The starting design was an antibody Fv set against an REase AHJR-like domain-containing protein from Cyanobacteriota.

Target sequence: MSYHKHQSLLEHRRVLTLAREYRSEGYDVTVYPDAKELPEPLSKCPVDLVARGEDSVIAVEVRTRESLTLKGLEDLRRIAETVKHIPGWVFELVVTNPRKPRNVGSTDV

Starting design: VH: QVQLVQSGAEVKKPGASVKVSCKASGYLFEFLELNWVRQAPGQGLEWIGWIKMHDGETKYNEKFKGRVTMTRDTSISTAYMELSRLRSDDTAVYYCATFRRTANRVLDYWGQGTLVTVSS VL: DIQMTQSPSSLSASVGDRVTITCKASQNINNRLAWFQQKPGKAPKALIYSASNLQSGVPSRFSGSGSGTDFTLTISSLQPEDFATYYCQQGKRIPLTFGQGTKLEIK

Co-folded model of the target and the binder:
Amino acid sequence: MSYHKHQSLLEHRRVLTLAREYRSEGYDVTVYPDAKELPEPLSKCPVDLVARGEDSVIAVEVRTRESLTLKGLEDLRRIAETVKHIPGWVFELVVTNPRKPRNVGSTDV
Amino acid sequence: QVQLVQSGAEVKKPGASVKVSCKASGYLFEFLELNWVRQAPGQGLEWIGWIKMHDGETKYNEKFKGRVTMTRDTSISTAYMELSRLRSDDTAVYYCATFRRTANRVLDYWGQGTLVTVSS
Amino acid sequence: DIQMTQSPSSLSASVGDRVTITCKASQNINNRLAWFQQKPGKAPKALIYSASNLQSGVPSRFSGSGSGTDFTLTISSLQPEDFATYYCQQGKRIPLTFGQGTKLEIK
């Protein structure tokens, strides 16, 4: 089951652009994988996408600066530590901010 | 965008040690993998090692056998590279650098460099 | 360790020329190859990642090609600001290694 109910629109859009980037680089990408699509250690640690390549599998989490609370950082540390112990997997954190358009603005990192 | 700002130039005598700092901003320091690379005058680039900011895990190029130590202080978003038992051929510009994405290991962001001169 | 060998070590060219620089890896590195430009007194600047992908903000006259062991950086129409030293870097295995550099000079 995908665990994305609290995710902002900016995070979601960045997940989709990352998926396109990884696919263009030859990775097999799963966006918002279900628990059964993850190794057992990650079954309770939802990640935003998984990119499967020739050399490694990349677990990716996307956050805005607003979602990086103390609790959010602890969750990311737990995920990173979990991925560290899975052979052939690496963890990647992407931080994005709202863009700053002429209307109600956001800032992209 | 990651910005990496390094400590200033150093002049050392043979046998001494040097400790170069690299302060990161614009990204979560804890999730960076920071690399150190040097360049002797008129020469190419040589990777020294990296340190993961998350847990302090390091990997060193075997060439620097027992002479290099990389550490970090997460409270001030700063990494350090210490090179001991300096020789004249350690004279170089020392860079910190990091990846845009860890999967491809392309050093996308570089500090401005720190010149270390070793002379008697 | 994976050795990276660049050719040529130096070359002279005129503004407007098409320039190619090659990089050969001692082992298969798939597409884990980057190209850098370095000007005197400055840190290297990434131009190309994953062999052929242009970094944001890099002019389209720069392009990269190749996979496996043989890689090429091309500048389609040389500009005055392109006179620099160029390095390739493999990212497949640690230690990360660089080519010895190619110095591009004004003819």
């Amino acid at each position: 089951m995908s665990y994305h109910k609290h995710q902002s629109l900016l995070e979601h859009r960045r997940v989709l652009t990352l998926a396109r980037e990884y696919r263009s680089e030859g990775y097999d990408v799963t966006v918002y994988p279900d628990a059964k699509e993850l190794p057992e250690p990650l079954s309770k640690c939802p990640v935003d996408l998984v990119a499967r390549g020739e050399d490694s599998v990349i677990a990716v989490e996307v956050r805005t600066r607003e979602s990086l609370t103390l609790k959010g950082l602890e969750d990311l540390r737990r995920i990173a530590e979990t991925v560290k112990h899975i052979p052939g997997w690496v963890f990647e954190l992407v931080v994005t901010n709202p863009r700053k358009p002429r209307n109600v603005g956001s800032t992209d990192v | 965008q990651v910005q990496l700002v390094q400590s200033g130039a150093e002049v050392k005598k043979p046998g001494a040690s040097v400790k170069v700092s690299c302060k990161a901003s614009g990204y979560l320091f804890e999730f960076l993998e920071l690399n150190w690379v040097r360049q002797a005058p008129g020469q190419g680039l040589e990777w020294i090692g990296w340190i993961k900011m998350h847990d302090g895990e390091t990997k060193y190029n075997e060439k620097f056998k027992g002479r290099v130590t990389m550490t970090r202080d997460t409270s001030i978003s700063t990494a350090y590279m210490e090179l001991s038992r300096l020789r004249s051929d350690d004279t170089a510009v020392y860079y910190c650098a990091t990846f845009r994405r860890t999967a491809n290991r392309v050093l996308d962001y570089w500090g401005q460099g720190t010149l270390v001169t070793v002379s008697s | 360790d994976i050795q990276m060998t660049q050719s040529p070590s130096s070359l002279s060219a005129s503004v407007g020329d098409r320039v190619t620089i090659t990089c050969k890896a001692s082992q298969n590195i798939n597409n884990r190859l980057a190209w850098f430009q370095q000007k005197p007194g400055k840190a290297p600047k990434a131009l190309i990642y994953s062999a052929s992908n242009l970094q944001s903000g890099v002019p389209s006259r720069f392009s990269g090609s190749g996979s496996g062991t043989d890689f090429t950086l091309t500048i389609s129409s040389l500009q005055p600001e392109d006179f620099a030293t160029y390095y390739c870097q493999q990212g497949k295995r640690i230690p990360l290694t660089f080519g010895q550099g190619t110095k591009l000079e004004i003819k």

All structures and binding effects described here were predicted by computation, not measured in a laboratory. Numbering is sequential along each chain, and residues without a VH or VL label belong to the target.

In CDR-H1, VH Tyr27, VH Leu28 and VH Phe31 covered a hydrophobic patch formed by Leu68, Leu73, Leu76, Phe91, Leu93 and Val95. Nearby, VH Glu30 paired with Arg77 and VH Asp55 with Lys84. VH Arg101 in CDR-H3 formed a salt bridge with Glu25, while VL met the loop residues Tyr27, Glu54 and Asp55. Each trial edited the incumbent, the best design up to that point, and was compared with it.

## Trial 1: VH 31

VH p.Phe31Leu ranked far worse than the starting design. In CDR-H1, the phenyl ring had rested against Leu76, Phe91 and Leu93; with leucine, the complex could not be modelled reliably. Leucine is hydrophobic too, so the ring's size and flat shape probably mattered.

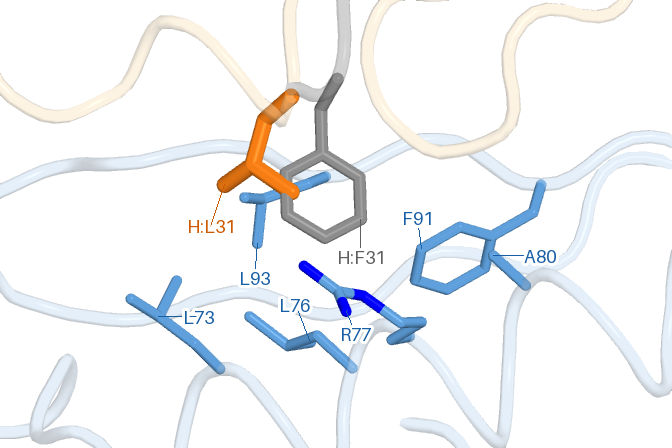
VH p.Phe31Leu near Leu76, Phe91 and Leu93, with the old side chain gray, the new one orange and target residues blue. Each close-up shows one of several predicted models, with close polar atoms joined by dashes; a bond that most other predictions lack is treated as absent in the text.

## Trial 2: VH 54

VH p.His54Phe ranked better and became the incumbent. The CDR-H2 histidine had lain against Arg77 and hydrogen-bonded to Glu81. Phenylalanine gave up that bond but covered Arg77, Ala80 and Glu81, suggesting that this helix face rewarded nonpolar contact with alanine and the stems of its charged side chains.

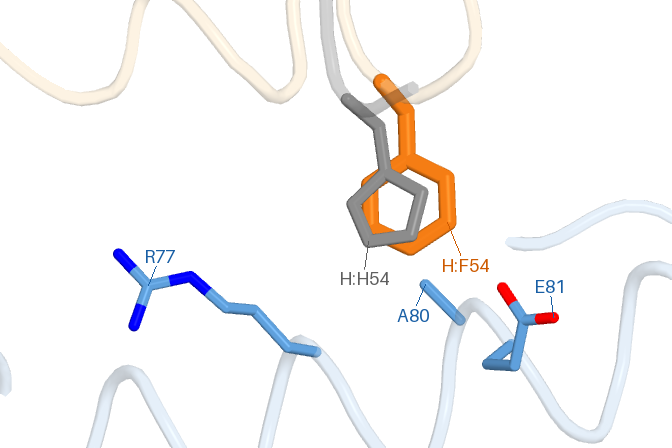
VH p.His54Phe beside Arg77, Ala80 and Glu81.

## Trial 3: VH 31 and 109

Together, VH p.Phe31Tyr and VH p.Tyr109His made binding less likely, by the model. VH Tyr31 stayed against Phe91 and Leu93 and hydrogen-bonded to the Arg77 backbone, but lost Leu76. VH 109 had scarcely reached the target, and histidine there made no lasting contact. A hydroxyl may have been awkward in the hydrophobic patch, though the edits were not separated.

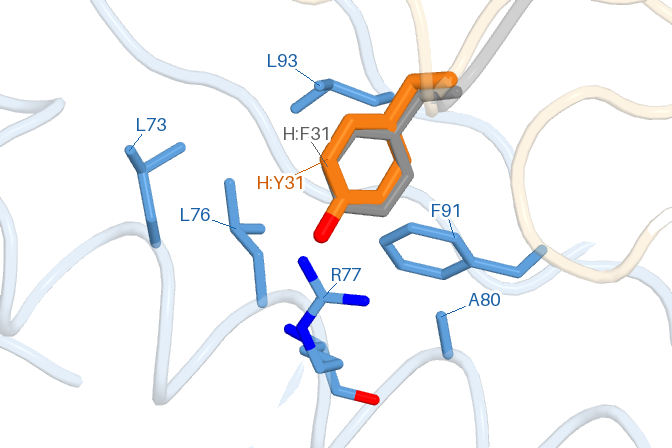
VH p.Phe31Tyr among Leu76, Arg77, Phe91 and Leu93.

## Trial 4: VH 101 and VL 56

The variant with VH p.Arg101Asn and VL p.Ser56Asn ranked worse. VH Arg101 had bridged to Glu21 and Glu25 and leaned on Tyr22 and Glu92, whereas the short, neutral asparagine only grazed Glu21 and Glu92. VL 56 had no stable contact in either form, so the likelier cause was losing the arginine's interactions without a substitute.

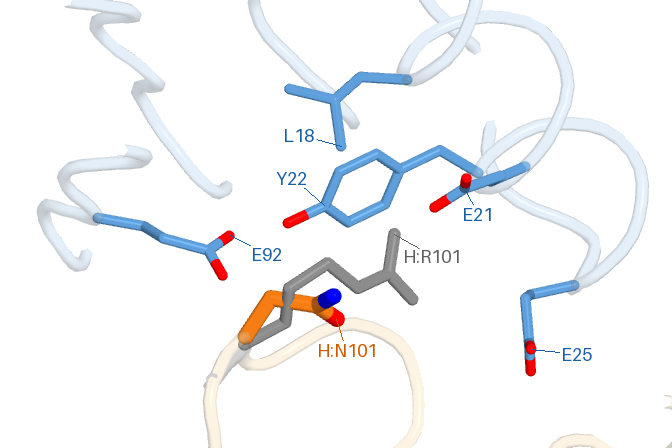
VH p.Arg101Asn near Glu21, Tyr22, Glu25 and Glu92.

## Trial 5: VH 27 and 55

Combining VH p.Tyr27Leu with VH p.Asp55Ile left the design far less likely to bind, by the model. VH Tyr27 had lain against Arg65 and Val95, while leucine merely brushed Leu68. VH Ile55 still touched Lys84 but could not form a salt bridge. VL also lost polar links to Glu25 and Asp55, so several losses may have contributed.

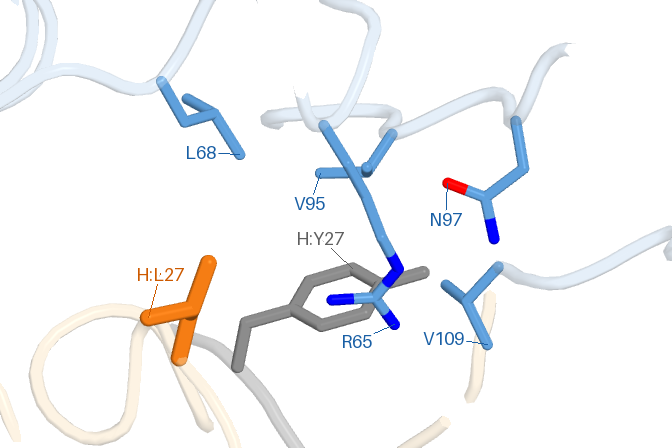
VH p.Tyr27Leu near Arg65, Leu68 and Val95.

## Trial 6: VH 27 and 101, VL 92

VH p.Tyr27Val, VH p.Arg101Lys and VL p.Lys92Arg left the ranking about level, and the incumbent stayed. VH Val27 made no lasting contact. VH Lys101 preserved the salt bridges to Glu21 and Glu25, and VL Arg92 kept the pairing with Glu54. The tyrosine was evidently dispensable in this combination, which hinted that VH 55 had contributed to the previous trial's drop.

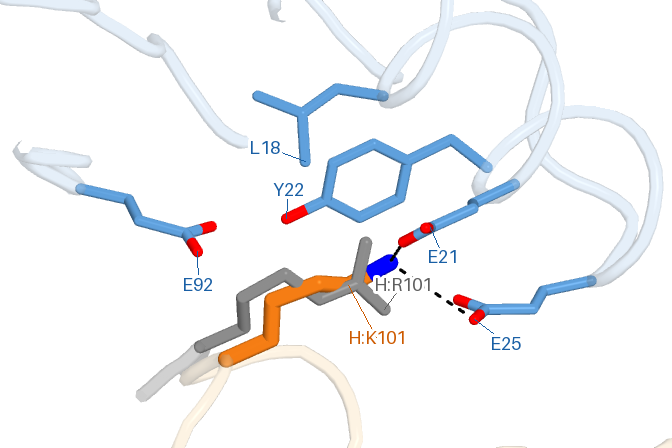
VH p.Arg101Lys near Glu21, Tyr22 and Glu25.

## Trial 7: VH 28 and 101

With VH p.Leu28Pro and VH p.Arg101Lys, the design ranked better, and both edits were carried forward. Proline retained Leu68 and Leu93 and exchanged Val95 for Leu73, while neighbouring VH Tyr27 settled against Leu93. Lysine again held Glu21, Glu25 and Tyr22 but let go of Glu92. Proline may have steadied CDR-H1 over the hydrophobic patch, although neither edit was tested alone.

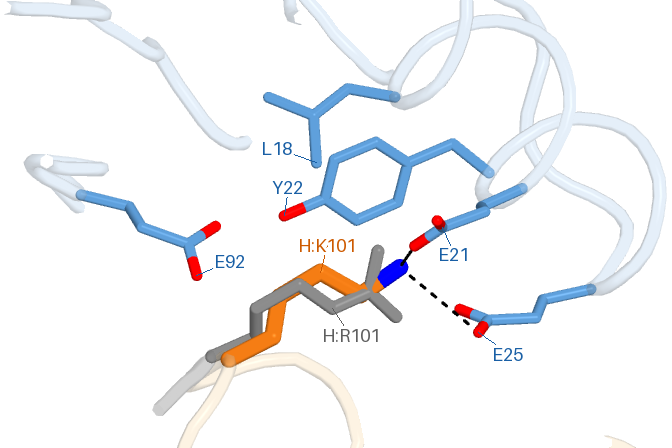
VH p.Arg101Lys with Glu21, Tyr22, Glu25 and Glu92.

## Trial 8: VH 101, 102 and 104

The CDR-H3 edits VH p.Lys101Ser, VH p.Thr102Leu and VH p.Asn104Pro ranked about even with the incumbent and were not kept. Serine traded the lysine's salt bridges for a hydrogen bond to Glu92. Leucine preserved threonine's backbone bond to Glu92, and proline rested against Glu25 where asparagine had hydrogen-bonded. Positive charge at VH 101 thus seemed replaceable when the loop found other contacts.

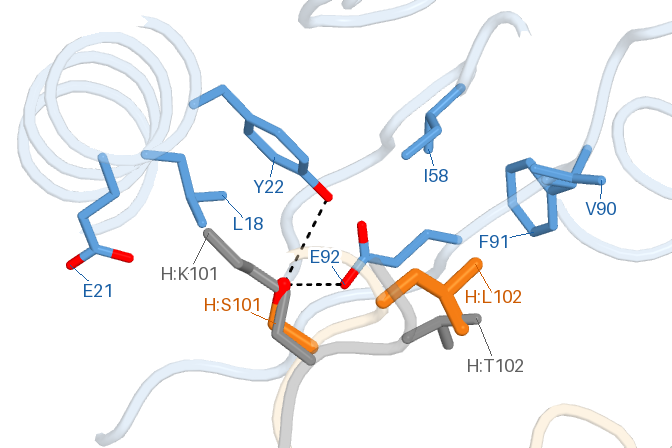
VH p.Lys101Ser and VH p.Thr102Leu near Glu21, Tyr22 and Glu92.

## Trial 9: VH 55, 102 and 104

A worse ranking followed VH p.Asp55Trp, VH p.Thr102Tyr and VH p.Asn104Tyr. Tryptophan spread over Glu81, Lys84 and His85 but gave up the salt bridge, although VH Glu57 now paired with Lys84. VH Tyr102 met Val90 and lost the backbone bond to Glu92, while VH Tyr104 touched Glu25 without hydrogen-bonding. The added aromatic surface apparently did not repay the lost polar interactions.

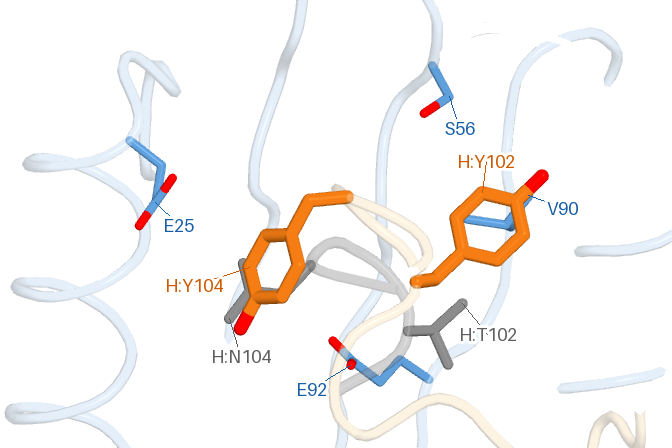
VH p.Thr102Tyr and VH p.Asn104Tyr near Glu25, Val90 and Glu92.

## Trial 10: VH 30 and VL 93

By the model, VH p.Glu30Ala with VL p.Arg93Asn was less likely to bind. VH Glu30 had lain along Arg77 and formed a salt bridge with it, whereas alanine hardly reached it. VL 93 lost only a glancing contact with Asp55, making the broken Arg77 pairing the more plausible cause.

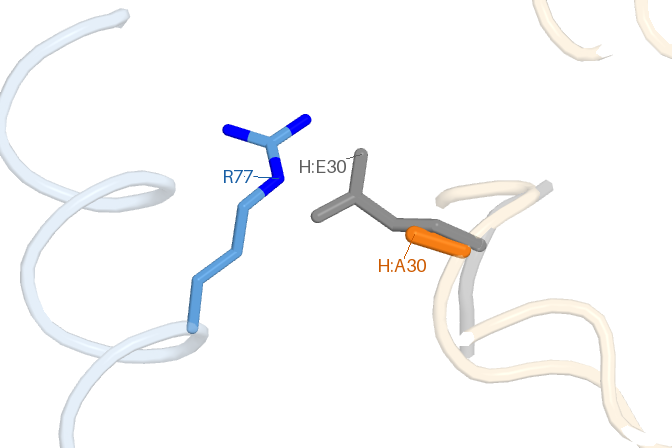
VH p.Glu30Ala beside Arg77.

## Trial 11: VH 31, VL 50 and 56

VH p.Phe31Glu, VL p.Ser50Lys and VL p.Ser56Arg together ranked far worse. No dependable binding arrangement emerged, so new contacts could not be read. Previously, VH Phe31 had occupied the hydrophobic patch, VL Ser50 had hydrogen-bonded to Glu25, and VL Ser56 had skimmed Ser106. Putting a carboxylate among nonpolar residues was probably costly, though the VL edits may have contributed.

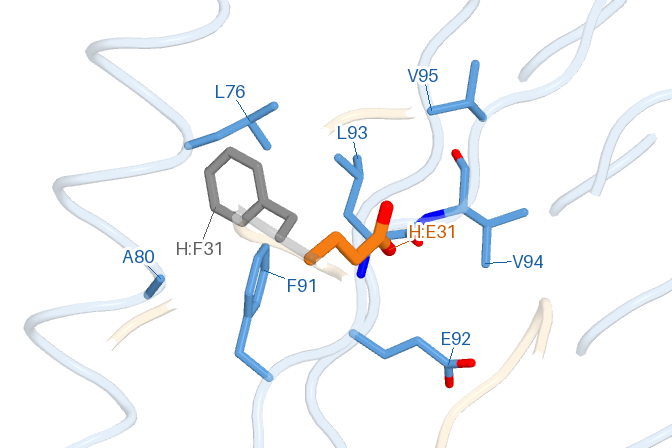
VH p.Phe31Glu laid onto the earlier design's pose, near Leu76, Phe91 and Leu93.

## Trial 12: VH 28 and 100

The pair VH p.Pro28Ala and VH p.Arg100Asp was far less likely to bind, by the model. Proline had nestled against Leu68, Leu73 and Leu93, while alanine only brushed Leu93. The binder shifted, and VH Tyr27 lost its hold on Leu93. VH 100 had no stable contact either way, but a negative charge near the acidic helix face may have compounded the lost packing.

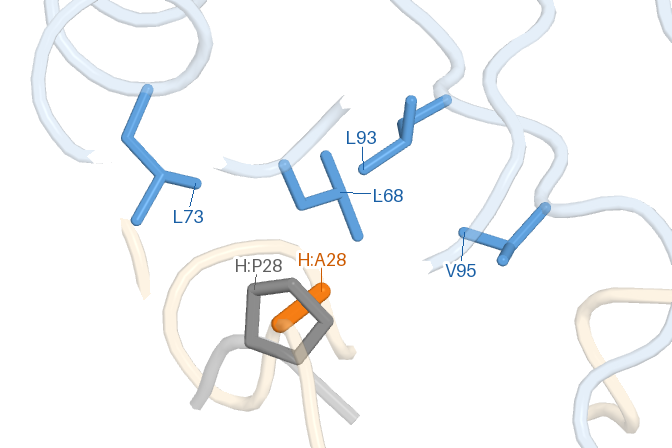
VH p.Pro28Ala near Leu68, Leu73, Leu93 and Val95.

## Trial 13: VL 32

VL p.Arg32Val made little difference to the ranking and was not adopted. The CDR-L1 arginine had touched and hydrogen-bonded to the target's Tyr27, while valine made no lasting contact. That interaction therefore seemed to contribute little.

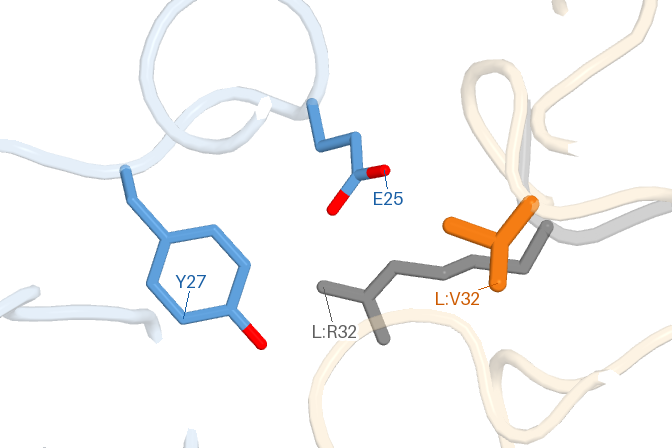
VL p.Arg32Val near the target's Glu25 and Tyr27.

## Trial 14: VH 102 and 103, VL 30

VH p.Thr102Leu, VH p.Ala103Ser and VL p.Asn30Arg ranked better, giving a new incumbent. VH Leu102 kept the backbone bond to Glu92. VH Ser103 retained alanine's contact with Tyr22 and added hydrogen bonds to Glu25 and, through backbone, the target's Tyr27. VL Arg30 replaced a faint contact with Glu25 by a salt bridge to Glu54, and VL Lys92 paired with Asp55. A closer polar match to this acidic region probably helped, though no edit could be credited alone.

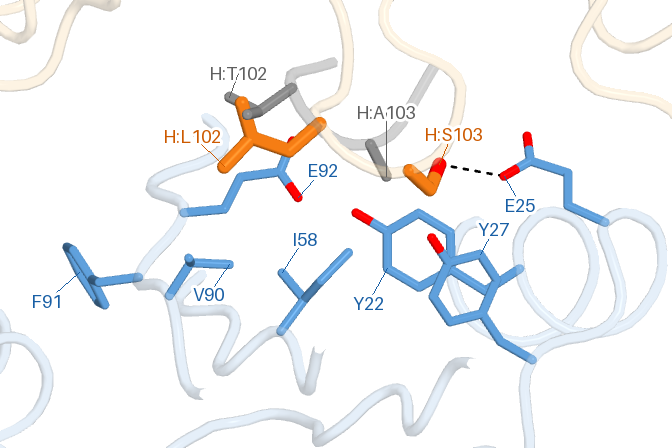
VH p.Ala103Ser and VH p.Thr102Leu near the target's Tyr22, Glu25, Tyr27 and Glu92.

## Trial 15: VH 104 and VL 96

The ranking held roughly steady with VH p.Asn104Thr and VL p.Leu96Tyr, so neither was kept. Threonine sat more firmly against Glu25 than asparagine had, but VL Ser50 lost its hydrogen bond to that residue, perhaps offsetting the gain. VL 96 made no stable target contact in either form.

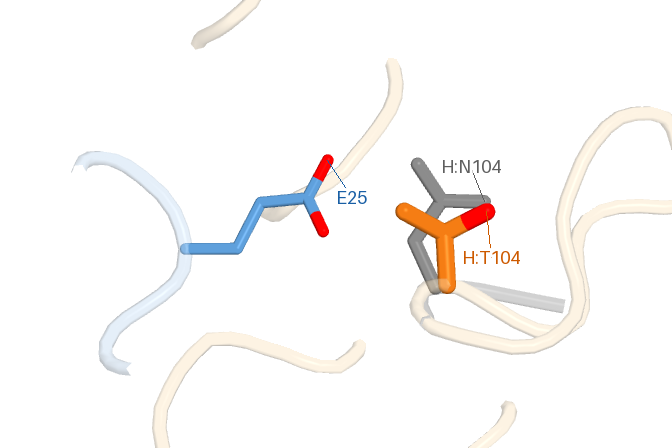
VH p.Asn104Thr beside Glu25.

## The final design and the target's preferences

The best design came from trial 14 and ranked far better than the start, with a confidently predicted interface. It carried VH p.Leu28Pro, p.His54Phe, p.Arg101Lys, p.Thr102Leu and p.Ala103Ser, plus VL p.Asn30Arg.

Final design: VH: QVQLVQSGAEVKKPGASVKVSCKASGYPFEFLELNWVRQAPGQGLEWIGWIKMFDGETKYNEKFKGRVTMTRDTSISTAYMELSRLRSDDTAVYYCATFRKLSNRVLDYWGQGTLVTVSS VL: DIQMTQSPSSLSASVGDRVTITCKASQNIRNRLAWFQQKPGKAPKALIYSASNLQSGVPSRFSGSGSGTDFTLTISSLQPEDFATYYCQQGKRIPLTFGQGTKLEIK

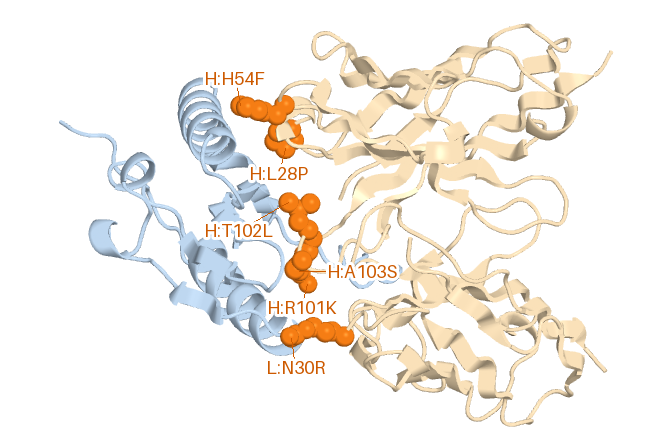
The whole final complex, with the target pale blue, the binder pale orange and side chains that differ from the start as orange spheres.

The predictions favored a nonpolar core, with phenylalanine at VH 31 and proline at VH 28 on the patch around Leu93, and phenylalanine at VH 54 over Ala80. Beside it, they favored acidic residues at VH 30 and VH 55, facing Arg77 and Lys84. The acidic side of the target suited lysine at VH 101, serine at VH 103, basic residues at VL 30 and VL 92, and a VH 102 residue that preserved the backbone bond to Glu92. Much of this evidence came from combined edits, and VH 27, VH 101 and VL 32 each tolerated lost contacts in some setting.

The changes to avoid, by the model, were replacing VH Phe31, shrinking VH 28 to alanine alongside a charge reversal at VH 100, removing the acids at VH 30 or VH 55, and trading polar contacts for bulky aromatics in CDR-H3.